# A two-helix minibinder against a PE family protein

The starting design is a 67-residue minibinder whose two helices lie along a largely helical face of its target, a PE family protein.

Target sequence: MTVIEVDPDGLSRSGRALEGAATRFGQAISAFQAELAAFGRPWGSDDIGSLIGAAHDEVSAFAFECFDSALQEIAAAGTDLTDMATRYAEIEAAIKQGFDGLHQALGD

Starting design: SNISYFSDKHNKVKSIVEDFEKVIDKQLEKLKKIFEGSGPDDFEKYVEEPERRLKRPLKKLKKGLGL

Co-folded model of the target and the binder:
């Protein structure tokens, strides 16, 4: 008898999907950051352009901090779910092994 | 121009965030189905806590990006 109402394979698939999503999100963010660097600074270096550039740099730094924080938290949640799925599968196997042993003892 | 540059980058960031949010919402729905009918301790540990852990960074990310 399983520990019931828990689907370890489904839980593992959800954890792996979140880990994969975090990886793909990080790759998209890195590609976007490289794209920004490759475009350079279209606002120029005069007084007005320098003011726009400073605002852009501040907003960009804040945005990438937010991306990094979200990426780390979601990757950790995916890993935790994958670990929990492994734990549930181990518990389920131990319970089944004990039940099979009892079944054999009682009269196969 | 500068306006076109910022609009294009904002839209690209928005698209990345929306795609990520869709994946997260899909997985949260699957978790709710897996633990449907479970006891309250398991539902909290495997559905409600992950939902908070996933939704909090999404909320922070959207707020920080003006989405």
């Amino acid at each position: 008898m399983t520990v019931i109402e828990v689907d370890p394979d489904g839980l593992s698939r959800s954890g792996r999907a979140l880990e994969g999503a975090a990886t793909r999100f990080g790759q998209a963010i890195s590609a976007f950051q490289a794209e920004l660097a490759a475009f350079g600074r279209p606002w120029g270096s005069d007084d007005i352009g320098s003011l726009i550039g400073a605002a852009h740099d501040e907003v960009s730094a804040f945005a990438f901090e937010c991306f990094d924080s979200a990426l780390q938290e979601i990757a950790a949640a995916g890993t935790d779910l994958t670990d929990m799925a492994t734990r549930y599968a181990e518990i389920e196997a131990a319970i089944k092994q004990g039940f099979d042993g009892l079944h054999q003892a009682l009269g196969d | 121009s500068n306006i076109s540059y910022f609009s294009d980058k904002h839209n690209k960031v928005k698209s990345i965030v929306e795609d990520f949010e869709k994946v997260i919402d899909k997985q949260l729905e699957k978790l709710k189905k897996i633990f449907e009918g479970s006891g309250p301790d398991d539902f909290e540990k495997y559905v409600e806590e992950p939902e908070r852990r996933l939704k909090r960074p999404l909320k922070k990310l959207k707020k920080g990006l003006g989405l």

The binder's first helix runs from an aromatic patch around target W43, past target F32 and F25, to target S14 and L11. The second returns along target M84, I74 and F67. All structures and outcomes described here come from computation rather than measurement. Each variant is compared with its parent, the best design so far, and edited positions always belong to the binder.

## The two ends of the interface

The first variant combines N to Y at position 2 with Q to N at position 27. In the parent, N2 rests on target W43, while Q27 hydrogen-bonds to target S14 and touches A17 and L18. Predicted affinity turns out lower, and the variant cannot be placed reliably on the target. The shorter amide may fall short of S14, but this pair does not separate the edits.

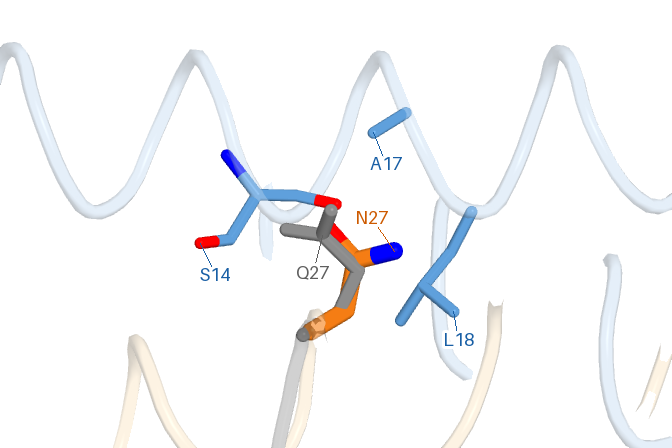
Q to N at position 27, overlaid on the parent's pose, with the old side chain gray, the new one orange and target S14, A17 and L18 blue. Only one of the repeated predictions is pictured each time, with dashes for its possible hydrogen bonds; the text counts only contacts that most of the models share.

The edit F to V at position 6 replaces a ring lying against target W43, I52 and H56. It renders the binder less sticky in the prediction. No dependable pose emerges, but valine is probably too small to span these residues.

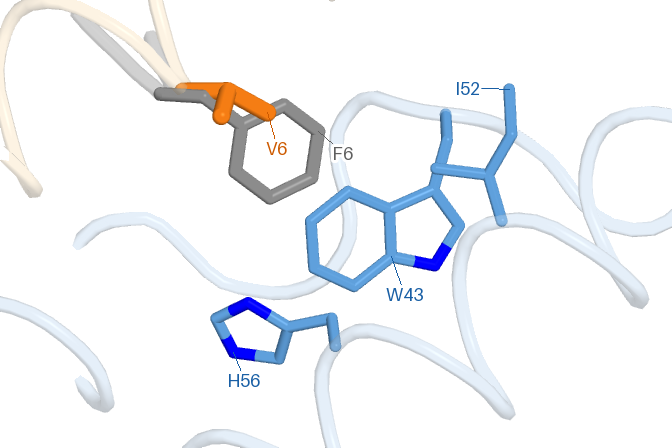
F to V at position 6, beside target W43, I52 and H56.

D to E at position 42 lengthens a side chain that hydrogen-bonds to target Y88. Predicted binding is on par with that of the parent, which is retained. Glutamate only grazes Y88, and binder R53 and L65 lose contact with target A77 and F67, respectively. The hydrogen bond apparently contributes little.

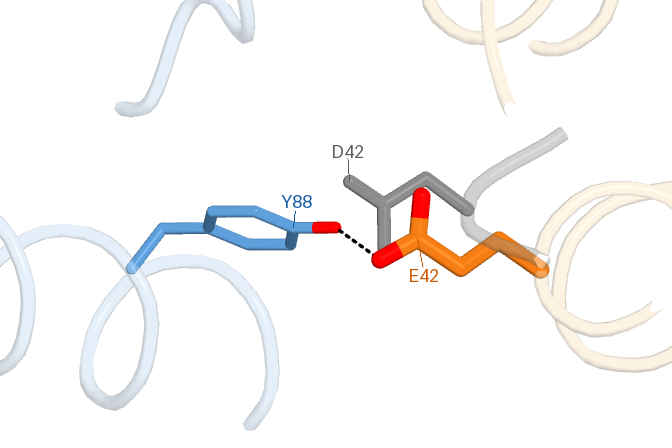
D to E at position 42, beside target Y88.

## The second helix and its neighbours

I to W at position 24 comes with L to I at position 54. Both original residues touch target I74, and L54 also reaches target L18 and A77. With these edits, computed binding goes down, and the binding mode is uncertain. Either a bulky indole or a β-branched isoleucine could disturb the close packing around I74.

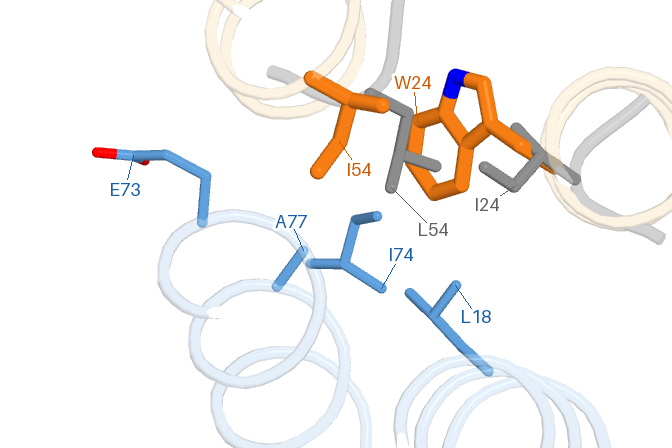
L to I at position 54 and I to W at position 24, with target L18, E73, I74 and A77.

G to D at position 64 adds a side chain where glycine only brushes target F62. The result is a large gain in predicted affinity, and this variant becomes the parent. D64 lies against target F62 and C66, while binder Y5, L31 and K45 gain contacts with target H56, S14 and M84, respectively. No salt bridge appears, so the benefit may come from added surface or a steadier helix end.

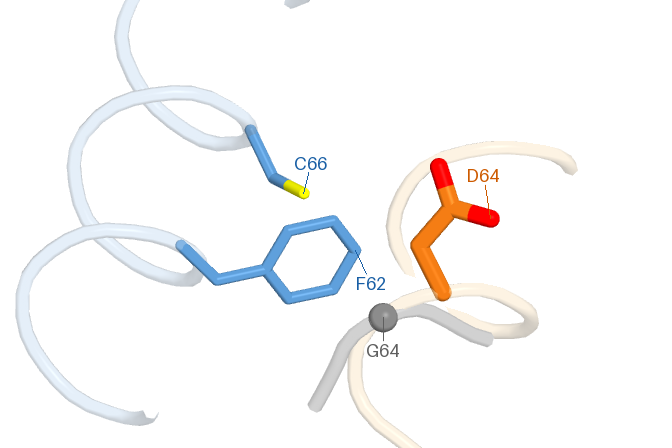
G to D at position 64, beside target F62 and C66.

P to D at position 40 alters the start of the second helix, where proline makes no lasting contact with the target. Predicted affinity turns out much lower, with no reliable pose. Contacts do not explain this, although proline may help set the turn between the helices.

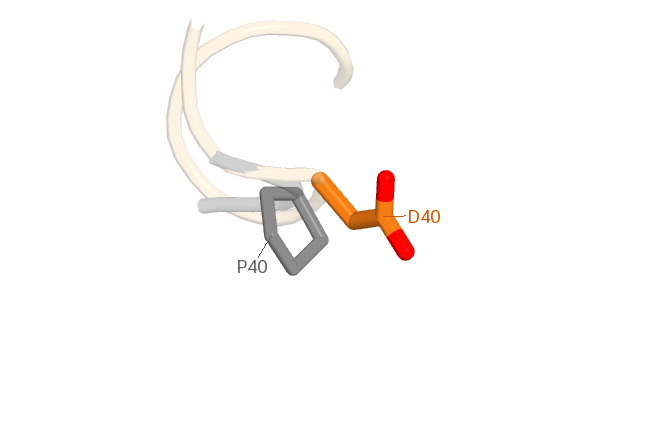
P to D at position 40, overlaid on the parent's pose, with no target residue near enough to draw.

Y to H at position 5 is paired with L to F at position 31. Y5 sits among target F39, P42 and W43 and hydrogen-bonds to H56, while L31 touches target S14 and L81. The pair leaves the binder far less sticky in the model, and its placement unresolved. A smaller ring at one site or crowding at the other could be responsible.

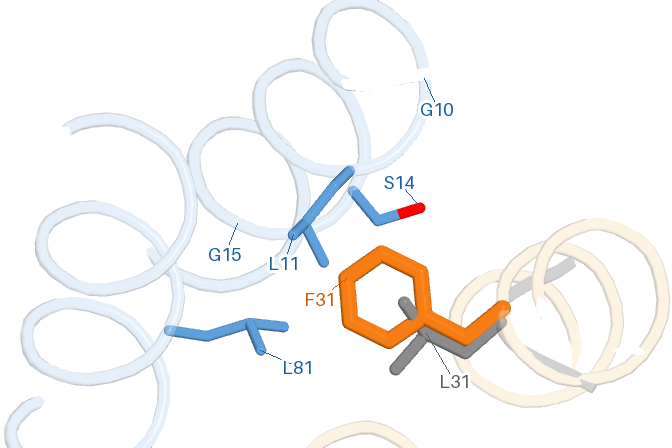
L to F at position 31, overlaid on the parent's pose, near target G10, L11, S14 and L81.

## The central face and its flanks

K to H at position 9 replaces a lysine that lies along target F32 and L36 and forms a salt bridge with E35. Predicted binding is worse than the parent's. Histidine keeps the nonpolar contacts but not the bridge; binder V17 gains target F67, and binder I16 loses target A28. A shorter, mostly neutral side chain seems to give up a polar interaction without supplying another.

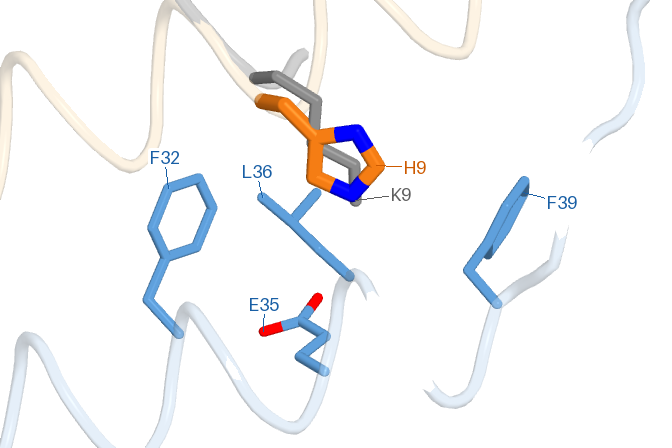
K to H at position 9, with target F32, E35, L36 and F39.

R to Y at position 53 exchanges an arginine that touches target A77 and pairs with target D80. Modelled binding falls sharply, and no trustworthy complex is obtained. Loss of the charge pair is a plausible cause, as is the poor fit of a rigid ring where a flexible chain lay.

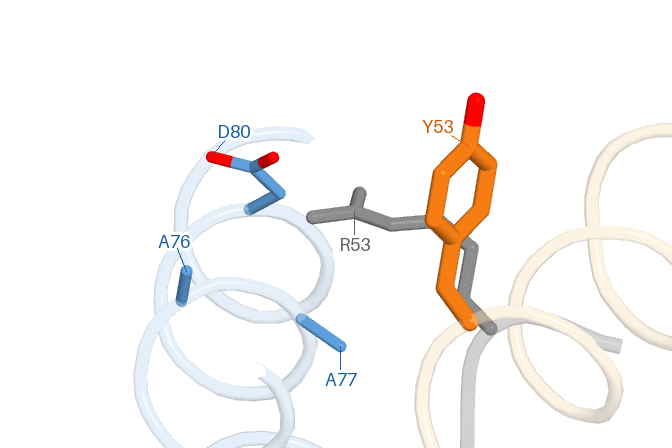
R to Y at position 53, overlaid on the parent's pose, near target A76, A77 and D80.

I to T at position 16 changes a residue nestled among target F25, A28 and F32. The variant shows a large loss in predicted affinity. Its pose is uncertain, but threonine probably covers less of this greasy surface and brings a hydroxyl that is costly to bury.

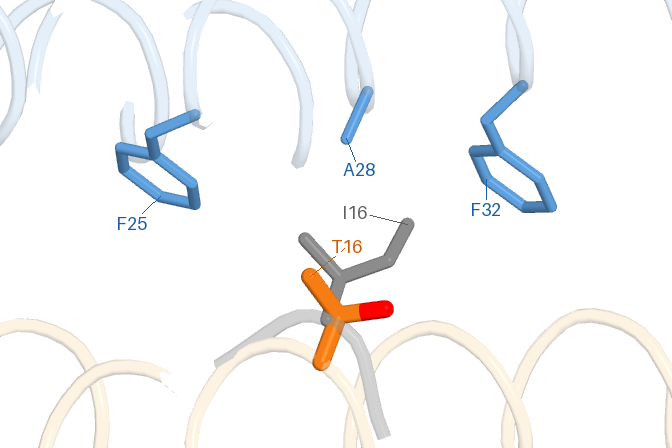
I to T at position 16, overlaid on the parent's pose, near target F25, A28 and F32.

D to F at position 8 replaces an aspartate with no consistent target contact. Predicted affinity turns out higher, and the edit is carried forward alongside D64. The ring settles against target F32, E35, L36 and F39, and binder Y5 gains target L36. Binder K9 trades its salt bridge with target E35 for a hydrogen bond to target H56. The likely benefit is wider nonpolar coverage, perhaps helped by removing a negative charge near E35.

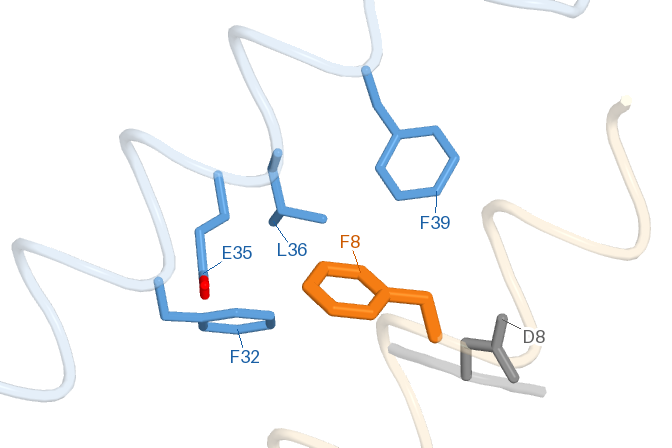
D to F at position 8, with target F32, E35, L36 and F39.

## The target's loops and the binder's tail

I to K at position 34 accompanies L to V at position 65. I34 touches target G10, and L65 touches target A63 and F67. Together the edits are predicted to make the binder less sticky. K34 keeps G10 and forms a salt bridge with target D7, but also approaches the positive target R13; V65 keeps only A63. Charge repulsion, lost packing or both may outweigh the new bridge.

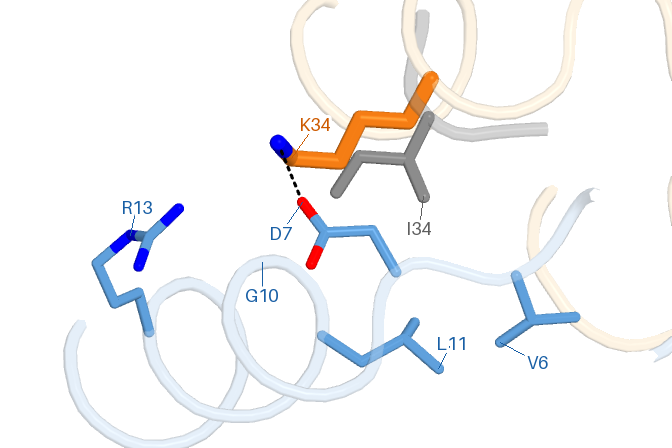
I to K at position 34, with target D7, G10, L11 and R13.

L to P at position 58 substitutes a leucine in contact with target I74. Computed binding is far worse than the parent's, with no settled pose. Proline cannot donate a backbone hydrogen bond and, directly after binder P57, probably distorts the helix.

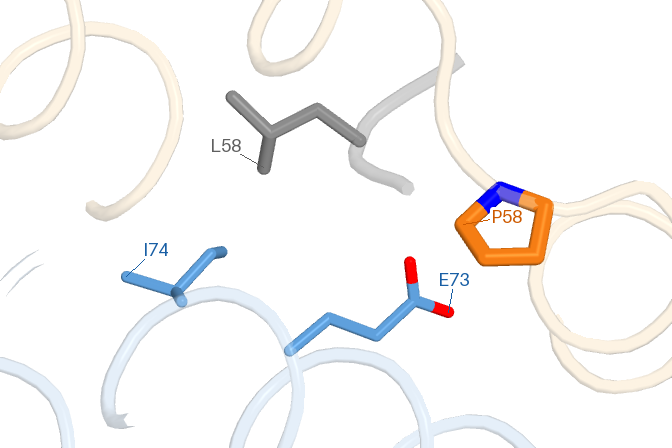
L to P at position 58, overlaid on the parent's pose, near target E73 and I74.

N to Y at position 2 now appears alone. In this parent, N2 rests on target W43 and hydrogen-bonds to its backbone. Predicted binding stays about level, and the edit is not kept. Tyrosine touches target P42 instead, apparently an even exchange. This points to position 27 as the source of the first variant's loss, although the parents differ.

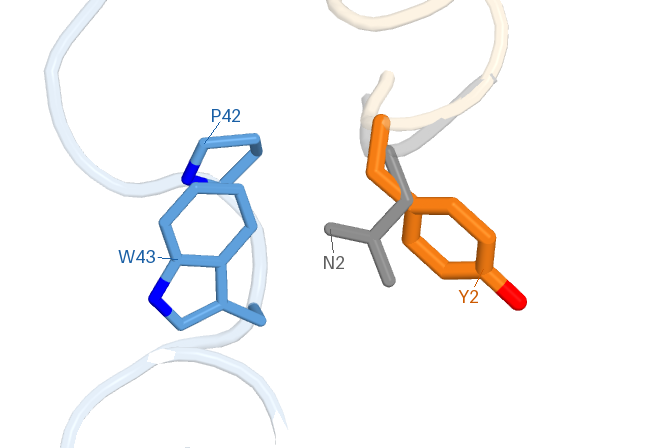
N to Y at position 2, beside target P42 and W43.

Y to A at position 5 is combined with D to A at position 64. Y5 contacts target L36, F39, P42 and W43 and hydrogen-bonds to H56, while D64 meets target F62 and C66. The prediction is a large loss in affinity, without a dependable structure. Removing the widely engaged tyrosine seems the likelier cause, but neither edit is tested alone.

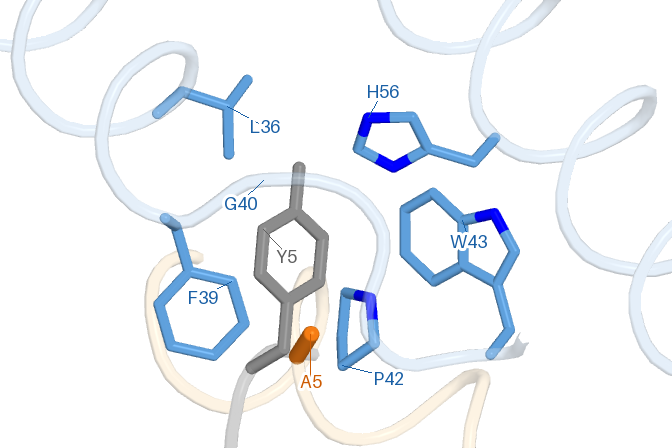
Y to A at position 5, with target L36, F39, P42, W43 and H56.

## The inner face of the first helix

Q to Y at position 27 replaces the glutamine that hydrogen-bonds to target S14 and lies against A17 and L18. Expected affinity turns out much lower, and the binder has no clear placement. Taken with the earlier asparagine variant, this suggests a site suited to glutamine's reach and slender shape.

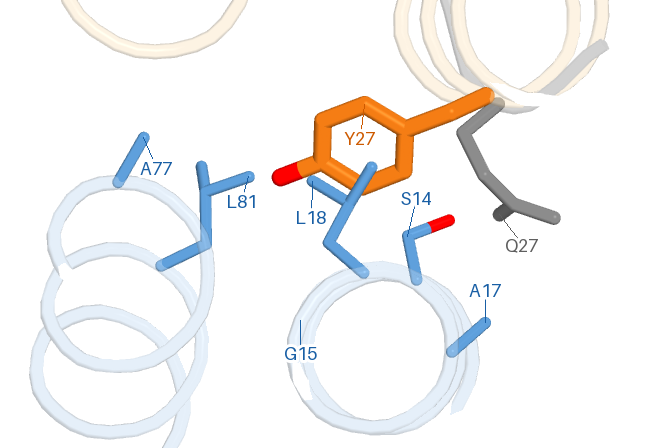
Q to Y at position 27, overlaid on the parent's pose, near target S14, A17, L18 and L81.

I to Y at position 16 enlarges a residue that, in this parent, touches target F32. The modelled binder becomes far less sticky and lacks a reliable pose. Since threonine also fares poorly, the site appears to need a nonpolar side chain of moderate size.

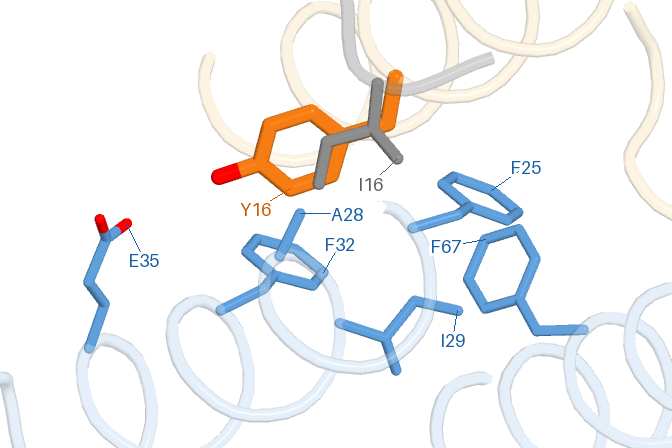
I to Y at position 16, with target F25, I29, F32 and F67.

F to Y at position 20 adds a hydroxyl to a ring enclosed by target A21, F25, L71 and I74. Predicted binding is far worse than that of the parent. The new contacts are uncertain, but this pocket probably offers the hydroxyl neither room nor a polar partner.

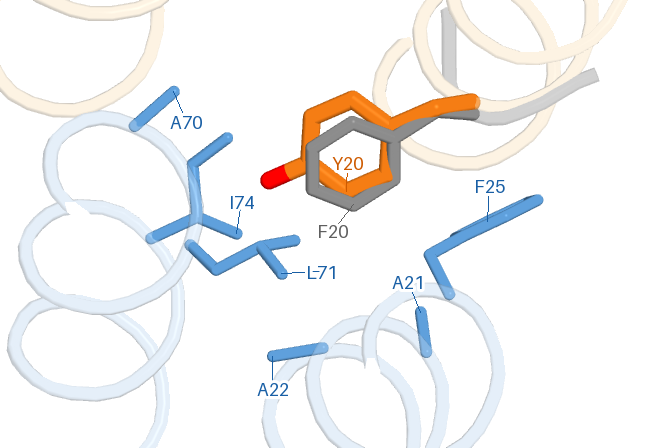
F to Y at position 20, overlaid on the parent's pose, near target A21, F25, L71 and I74.

F to M at position 20 comes with D to G at position 64. F20 occupies the pocket just described, and D64 lies on target F62 and C66. Predicted binding goes up, and both edits are kept. M20 contacts target F25, F67, A70 and L71, while G64 only skims F62. Binder I16 gains target I29 and F67, and binder I34 gains target L11; binder Q27, F35 and K45 lose target A17, V6 and M84, respectively. Flexible methionine may let the helix seat more snugly. It is the likelier contributor, given the earlier advantage of aspartate over glycine, but its effect is not isolated.

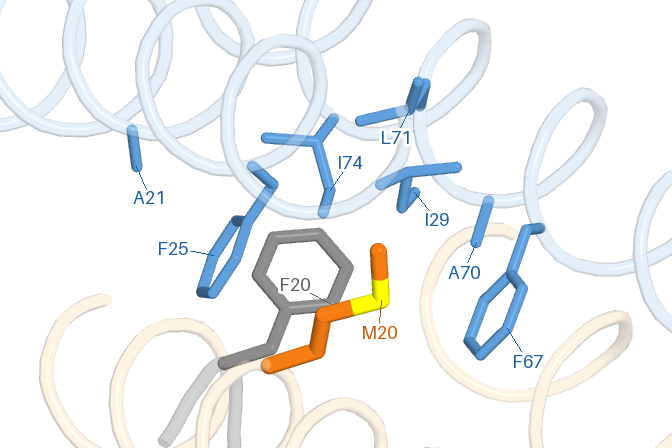
F to M at position 20, with target F25, F67, A70, L71 and I74.

## The interface as a whole

This last variant is the best overall, with predicted binding far better than that of the start. Because position 64 has returned to glycine, it differs only by D to F at position 8 and F to M at position 20. Its interface is modelled with confidence.

Final design: SNISYFSFKHNKVKSIVEDMEKVIDKQLEKLKKIFEGSGPDDFEKYVEEPERRLKRPLKKLKKGLGL

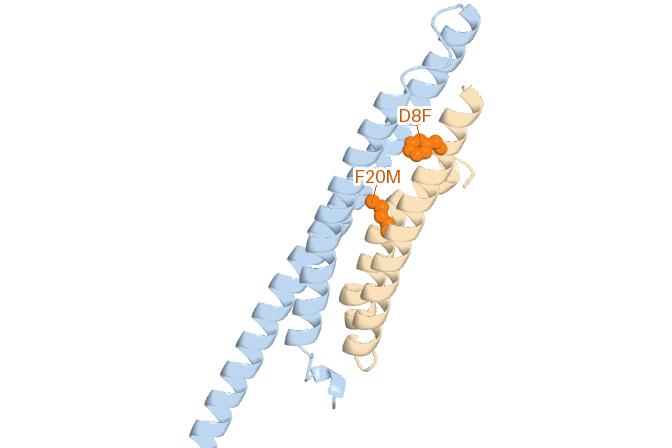
The final complex, with the target pale blue, the binder pale orange and the side chains that differ from the start as orange spheres.

The predictions favor a continuous nonpolar stripe along the binder's first helix. Aromatic residues at positions 5, 6 and 8 cover the target surface around F32, F39, W43 and H56. In the centre, around target F25 and F67, fit appears to matter more than bulk: isoleucine suits position 16, and the best design has methionine at 20. Aliphatic residues at 24, 31, 34, 54, 58 and 65 extend the packing, although the evidence for most comes from paired edits.

Among polar residues, the predictions favor long side chains that reach a partner: lysine at 9 for target E35 or H56, glutamine at 27 for target S14, and arginine at 53 for target D80 or, in the final design, E73. Positions 2 and 42 tolerate the edits tried. Aspartate at 64 helps in one background, though the best design does without it.

The predictions argue against shrinking the aromatic anchors, placing hydroxyl groups at 16 or 20, and substituting rings at 9, 27 or 53. They also favor preserving the backbone that presents these residues, with proline kept at position 40 and avoided at position 58.